# Minibinder mutations against CcmG

The target is cytochrome c biogenesis protein CcmG from Candidatus Symbiobacter mobilis.

Target sequence: MTATAWQSAGQSAAVWRSEDMLGKVWVLHAWASWCAACRQDHDWLMWTLHRESDRPTGLSIIGLDYKDPQGALWLQRAGNPYDVVVTDPTGAMGLQWGLTALPETFVIDASGTIRHHQSGPLTQEIWQNTLLPLIHTLMHSRTGAFTQ

Starting binder: MRPYTEAELEALLASSEPGPRYLELDIDGRPVLVQGDHDPAAGLVVKRIYARPPGSDEPRRRPFPFQVRSAADFRAMRARIRRLLAAAQ

All structures and binding effects here are computed, not measured.

## Design 1: Y22S

Binder Tyr22 rests against target Met46 and His50 and hydrogen-bonds to the Asn80 backbone. With Y22S, predicted binding goes down, and the starting design remains the running best. The variant cannot be placed reliably on the target, perhaps because serine is too short to replace the ring.

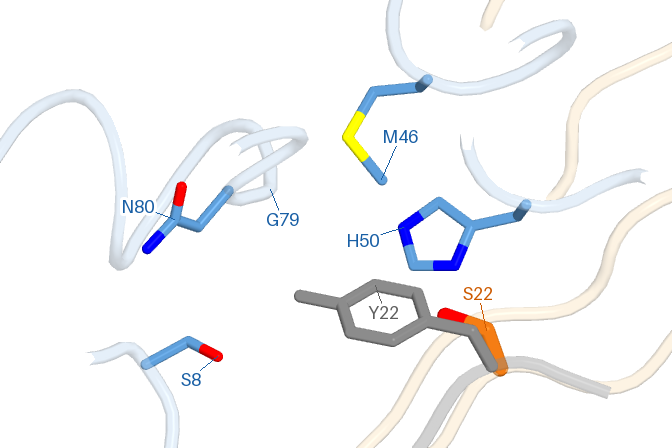
Y22S near target Met46, His50 and Asn80, with the old side chain gray, the new one orange and target residues blue. In every panel, a dashed line is a polar contact in that particular model; the description keeps to bonds found in a majority of the models.

## Design 2: K47R

Binder Lys47 only grazes target Gln76 and Arg77. The K47R variant is predicted to bind about as well as the running best and is not kept. Arginine makes the same marginal contact, so this exchange of positive side chains seems to add nothing.

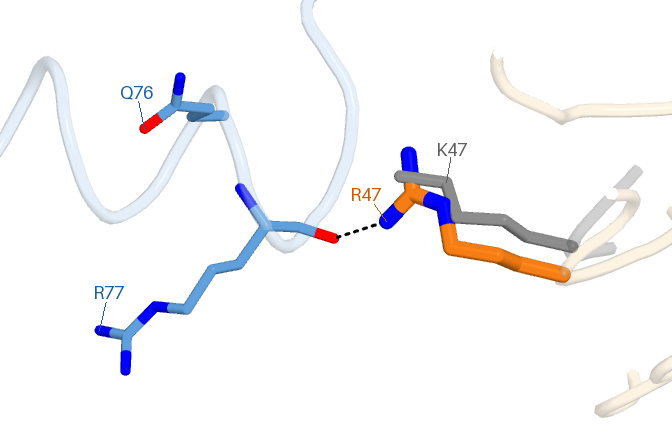
K47R beside target Gln76 and Arg77.

## Design 3: R52L

Binder Arg52 lies against target Trp47 and hydrogen-bonds to Gln124. The predicted effect of R52L on binding is favorable, making this the running best. Leucine gives up the hydrogen bond but stays against Trp47, whose ring may prefer a compact, nonpolar neighbor.

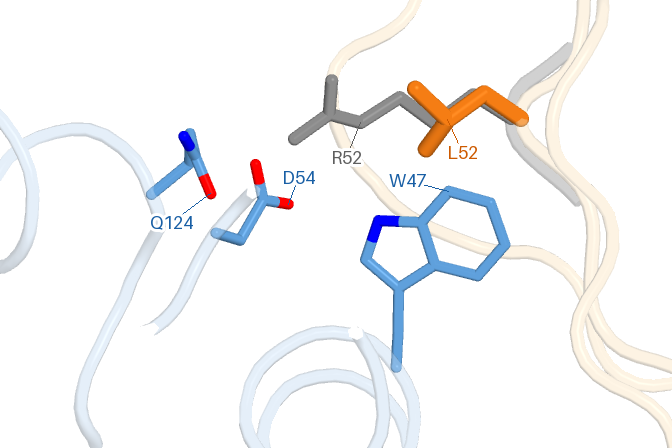
R52L with target Trp47 and Gln124.

## Design 4: Y22F, L33E, D57Y

Binder Tyr22 meets target Met46, His50 and Asn80, while Leu33 meets target Trp47 and His50, and Asp57 meets target Gln124. Were the binder to take on these mutations, the predicted result would be a large loss of binding, so they are dropped. No dependable binding arrangement emerges. Removing the tyrosine hydroxyl or putting a charge beside Trp47 could be responsible, but no mutation is isolated.

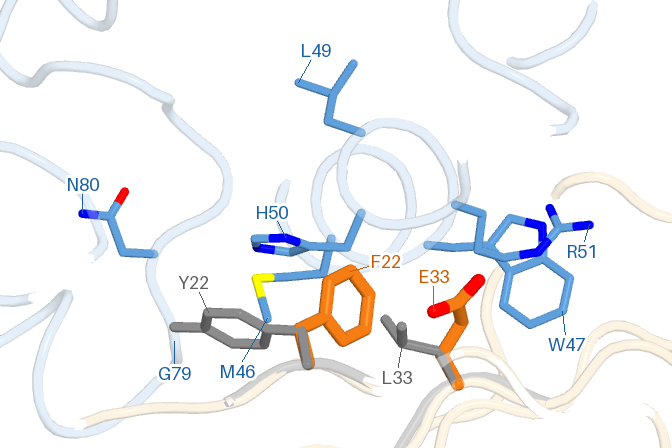
Y22F and L33E, overlaid on the earlier design's pose, near target Met46, Trp47, His50 and Asn80.

## Design 5: R61Y

Binder Arg61 forms a salt bridge with target Asp43. For R61Y, predicted binding is lower, and arginine stays. Tyrosine still touches Asp43 but cannot pair with its charge, the likely cost. Binder Arg48 also shifts its hydrogen bond from the target's Arg77 backbone to that of Ala78.

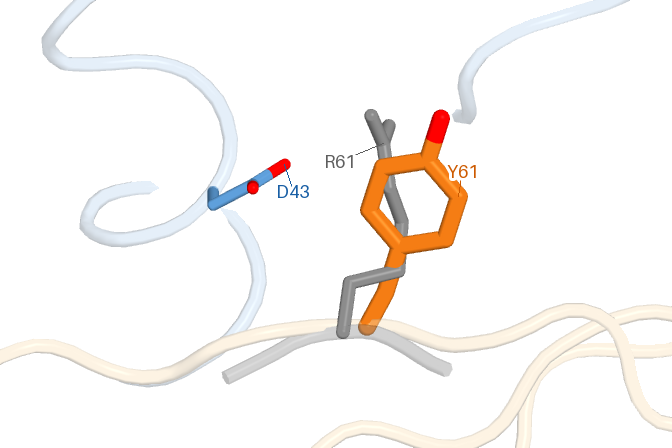
R61Y beside target Asp43.

## Design 6: M1G, Y50W, A51W

Binder Met1 touches target Glu52, Tyr50 sits against target Asp43, Met46 and Trp47, and Ala51 only brushes Trp47. With these mutations, predicted binding goes up, and all carry forward in the new running best.

Trp50 keeps the tyrosine's partners and adds a hydrogen bond to Asp43, while Gly1 and Trp51 hardly reach the target. Elsewhere, binder Leu33 gains contact with target Met46, Pro59 with Asp43, and Arg48 with the Ala78 backbone. The fit appears snugger, though this design cannot apportion the credit.

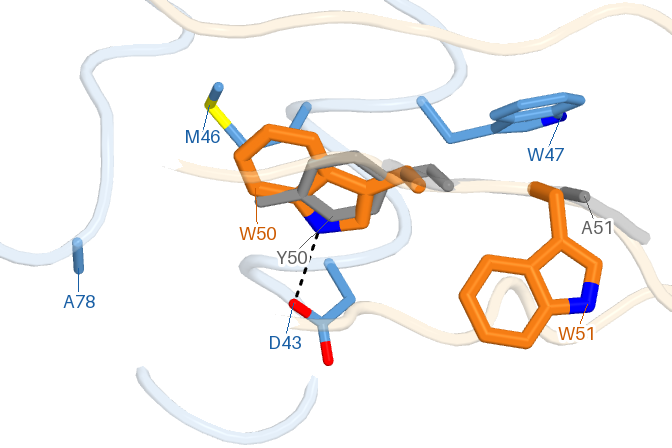
Y50W and A51W with target Asp43, Met46 and Trp47.

## Design 7: K47M

Binder Lys47 now hydrogen-bonds to the backbone of target Gln76. The K47M variant's predicted binding is judged equivalent to the running best, and it is not adopted. Methionine makes no lasting target contact, suggesting that the lysine's bond is dispensable.

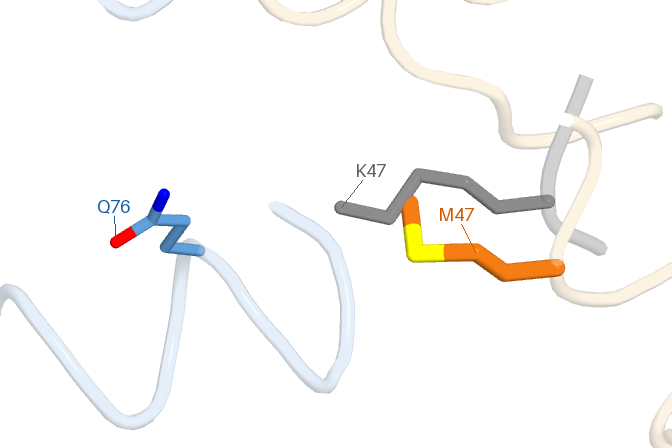
K47M near target Gln76.

## Design 8: R48F

Binder Arg48 hydrogen-bonds to the backbones of target Arg77 and Ala78. The predicted effect of R48F on binding is strongly detrimental, so arginine stays. Phenylalanine only skims Arg77. Backbone carbonyls at this helix end probably want a hydrogen-bond donor, which its ring lacks.

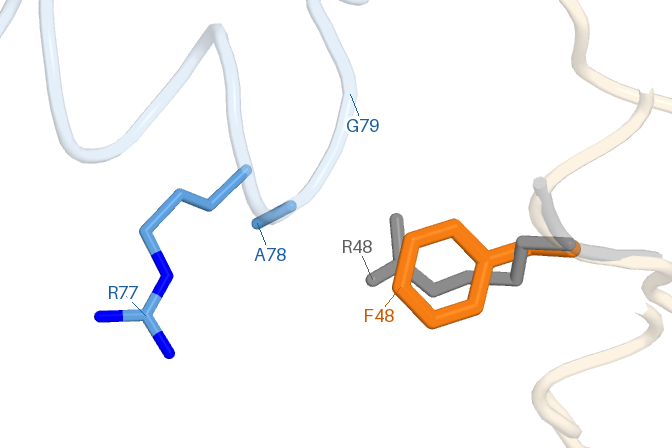
R48F near target Arg77, Ala78 and Gly79.

## Design 9: E24K, L33D, D57E

Binder Glu24 forms a salt bridge with target Arg51, Leu33 nestles against target Met46, Trp47 and His50, and Asp57 touches target Gln124. Making these mutations would bring a large predicted loss of binding, and the running best stands. The model finds no trustworthy placement. Lysine could repel Arg51, and aspartate suits a largely nonpolar patch poorly, but their effects cannot be separated.

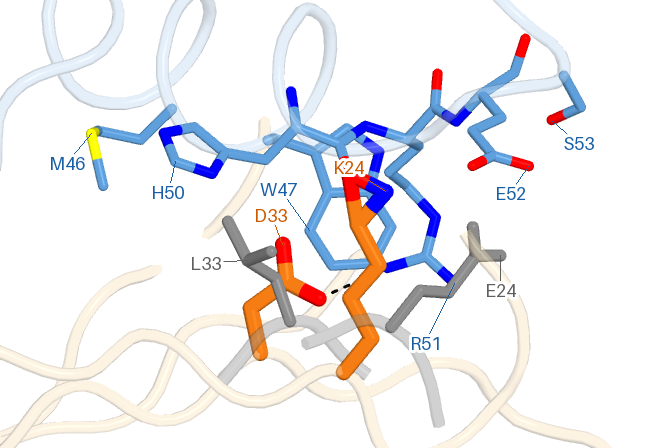
L33D and E24K near target Met46, Trp47, His50 and Arg51.

## Design 10: G1L, L33Q, W51T

Binder Gly1 lightly touches target Glu52 and Ser53, Leu33 covers target Met46, Trp47 and His50, and Trp51 grazes Trp47. For this combination, predicted binding is far lower, and it is discarded.

Gln33 contacts Trp47 and Arg51 but leaves Met46 and His50, and binder Trp50 loses its contact with target Trp47. Leu1 and Thr51 remain peripheral. A polar residue at 33 or a smaller one at 51 may loosen the central packing.

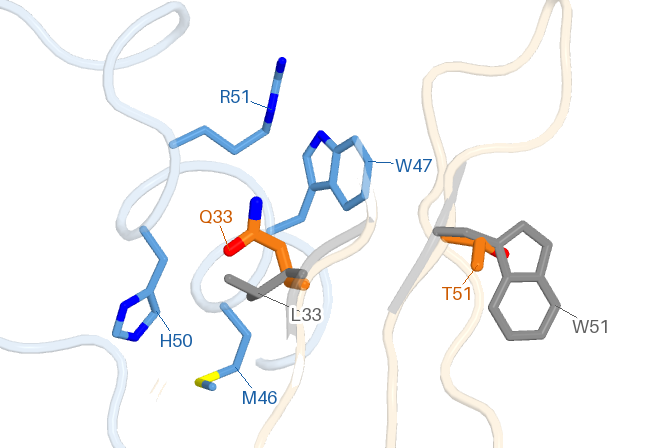
L33Q and W51T with target Met46, Trp47, His50 and Arg51.

## Design 11: L23P

Binder Leu23 sits in a loop with no persistent target contact. With L23P, predicted binding goes up, giving a new running best. Proline also stays off the target, so contacts do not explain the gain. It may stiffen the loop between binder Tyr22 and Glu24.

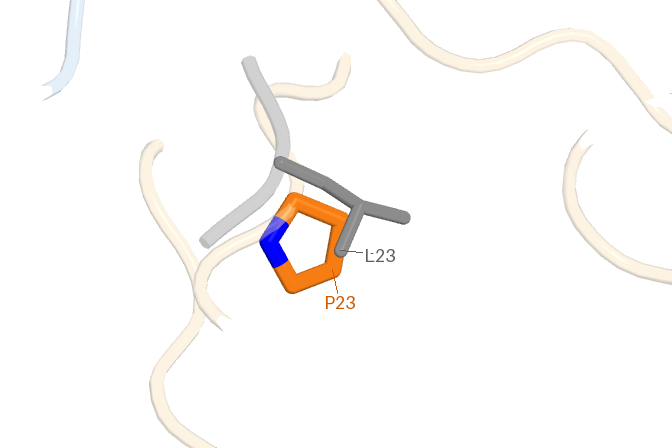
L23P, with no target residue close enough to draw.

## Design 12: P31A

Binder Pro31 leans on target Trp47 and Arg51. The P31A variant is predicted to match the running best in binding, and proline is retained. Alanine keeps the Trp47 contact, and losing the one with Arg51 apparently costs little.

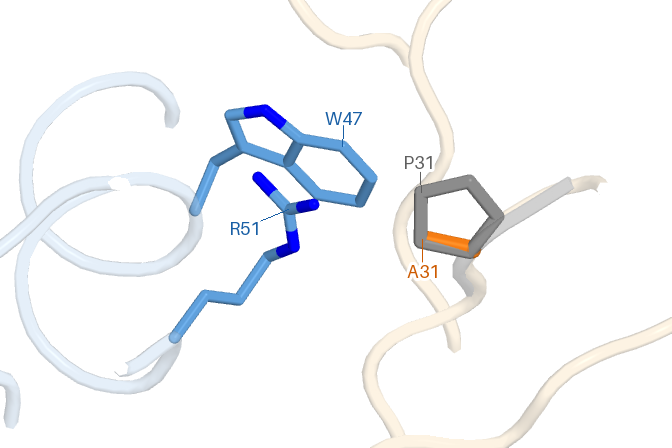
P31A beside target Trp47 and Arg51.

## Design 13: G1M, K47Q, W50Y

Binder Gly1 brushes target Glu52, Lys47 bonds to the target's Gln76 backbone, and Trp50 bonds to target Asp43 while touching Met46 and Trp47. The predicted effect of these mutations on binding is detrimental, and none is kept.

Met1 stays marginal, Gln47 leaves the target, and Tyr50 keeps the packing without the hydrogen bond. Binder Leu33 also loses target Met46. Since K47M was tolerated, W50Y is a plausible cause, though it is not tested alone.

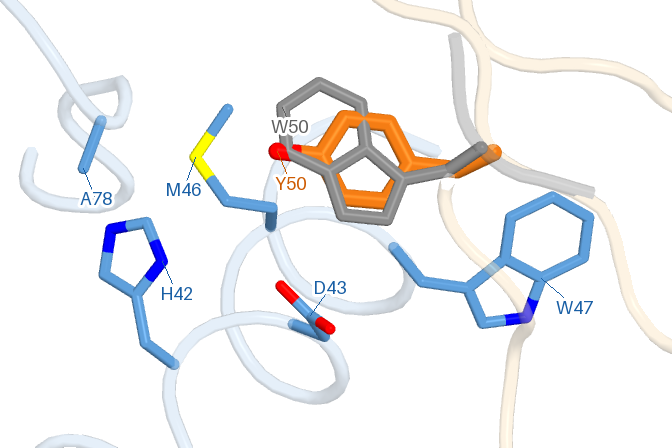
W50Y with target Asp43, Met46 and Trp47.

## Design 14: R48K

Binder Arg48 donates hydrogen bonds to the target backbone at Arg77 and Ala78. Were the binder to take on R48K, the predicted result would be essentially no change in binding, and the running best stands. Lysine keeps only the Arg77 bond. Unlike phenylalanine, it is a long, positive donor, which seems sufficient.

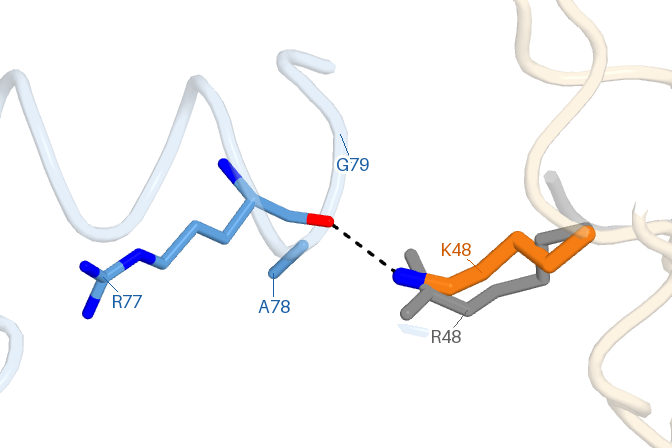
R48K near target Arg77 and Ala78.

## Design 15: Q35R, R48Q, D57W

Binder Gln35 bonds to the backbone of target Arg77, Arg48 to those of Arg77 and Ala78, and Asp57 touches target Gln124. For this combination, predicted binding is lower, so it is set aside.

Arg35 adds a bond to the Gln76 backbone, which binder Lys47 loses, and Trp57 still meets Gln124. The shorter, neutral Gln48 makes only glancing contact. That would fit the other results at 48, although the cause is not isolated.

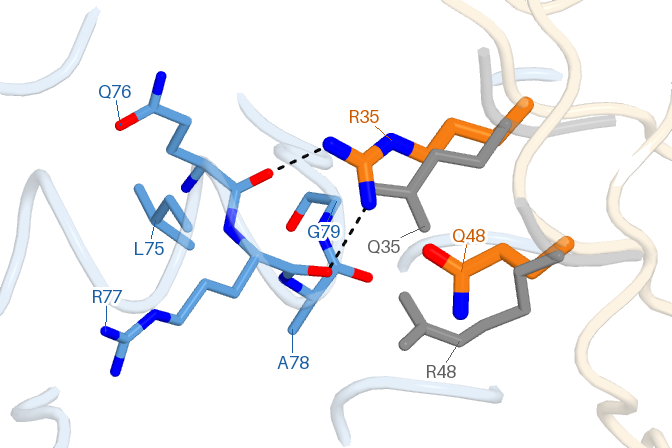
Q35R and R48Q near target Gln76, Arg77 and Ala78.

## Design 16: W51A

Binder Trp51 makes only faint contact with target Trp47. With W51A, predicted binding goes down sharply, and tryptophan stays. Alanine's contact is similarly faint, so direct interactions do not explain the drop. Binder Lys47 loses its bond to target Gln76, and Pro59 loses target Asp43, hinting that the large ring supports the binder's own structure. It may therefore have contributed to design 6's gain and its removal to design 10's loss.

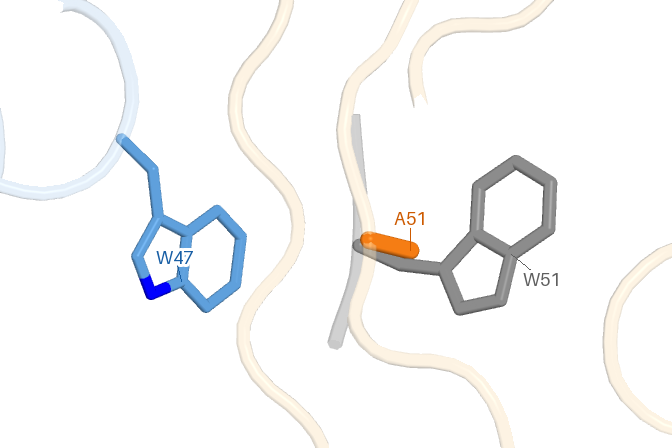
W51A near target Trp47.

## The resulting binder

Design 11 is the overall best, carrying M1G, L23P, Y50W, A51W and R52L. It is predicted to bind far better than the start, with a confidently modelled interface.

Final binder: GRPYTEAELEALLASSEPGPRYPELDIDGRPVLVQGDHDPAAGLVVKRIWWLPPGSDEPRRRPFPFQVRSAADFRAMRARIRRLLAAAQ

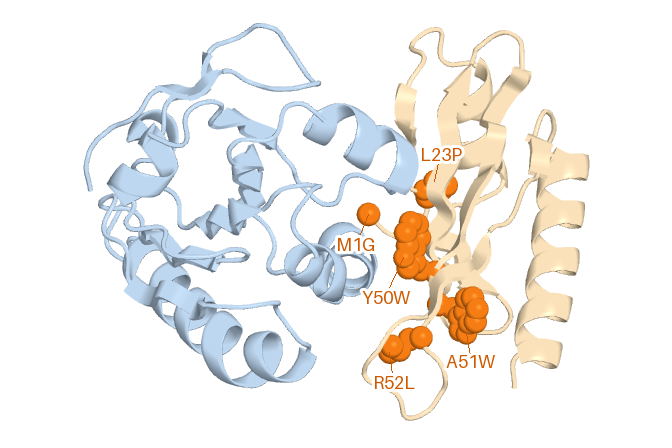
The final complex, with the target pale blue, the binder pale orange and side chains that differ from the start as orange spheres.

## What the target wants

The predictions favor nonpolar and aromatic cover over the target helix bearing Met46, Trp47 and His50, supplied by binder Tyr22, Leu33, Trp50 and Leu52. The evidence for Leu33 and Trp50 comes only from combined mutations.

Around this patch, they favor matched polar groups: binder Arg61 and the Trp50 ring nitrogen toward target Asp43, and arginine or lysine at 48 toward the target's Arg77 backbone. Binder Glu24 pairs with target Arg51, though it is never changed alone. Trp51 and Pro23 are favored despite little or no target contact, possibly as structural supports, while binder positions 31 and 47 tolerate the single mutations tried.

The predictions argue against shrinking binder Tyr22 or Trp51, removing the donor at 48 or the charge at 61, and, less certainly, placing polar or acidic side chains at 33.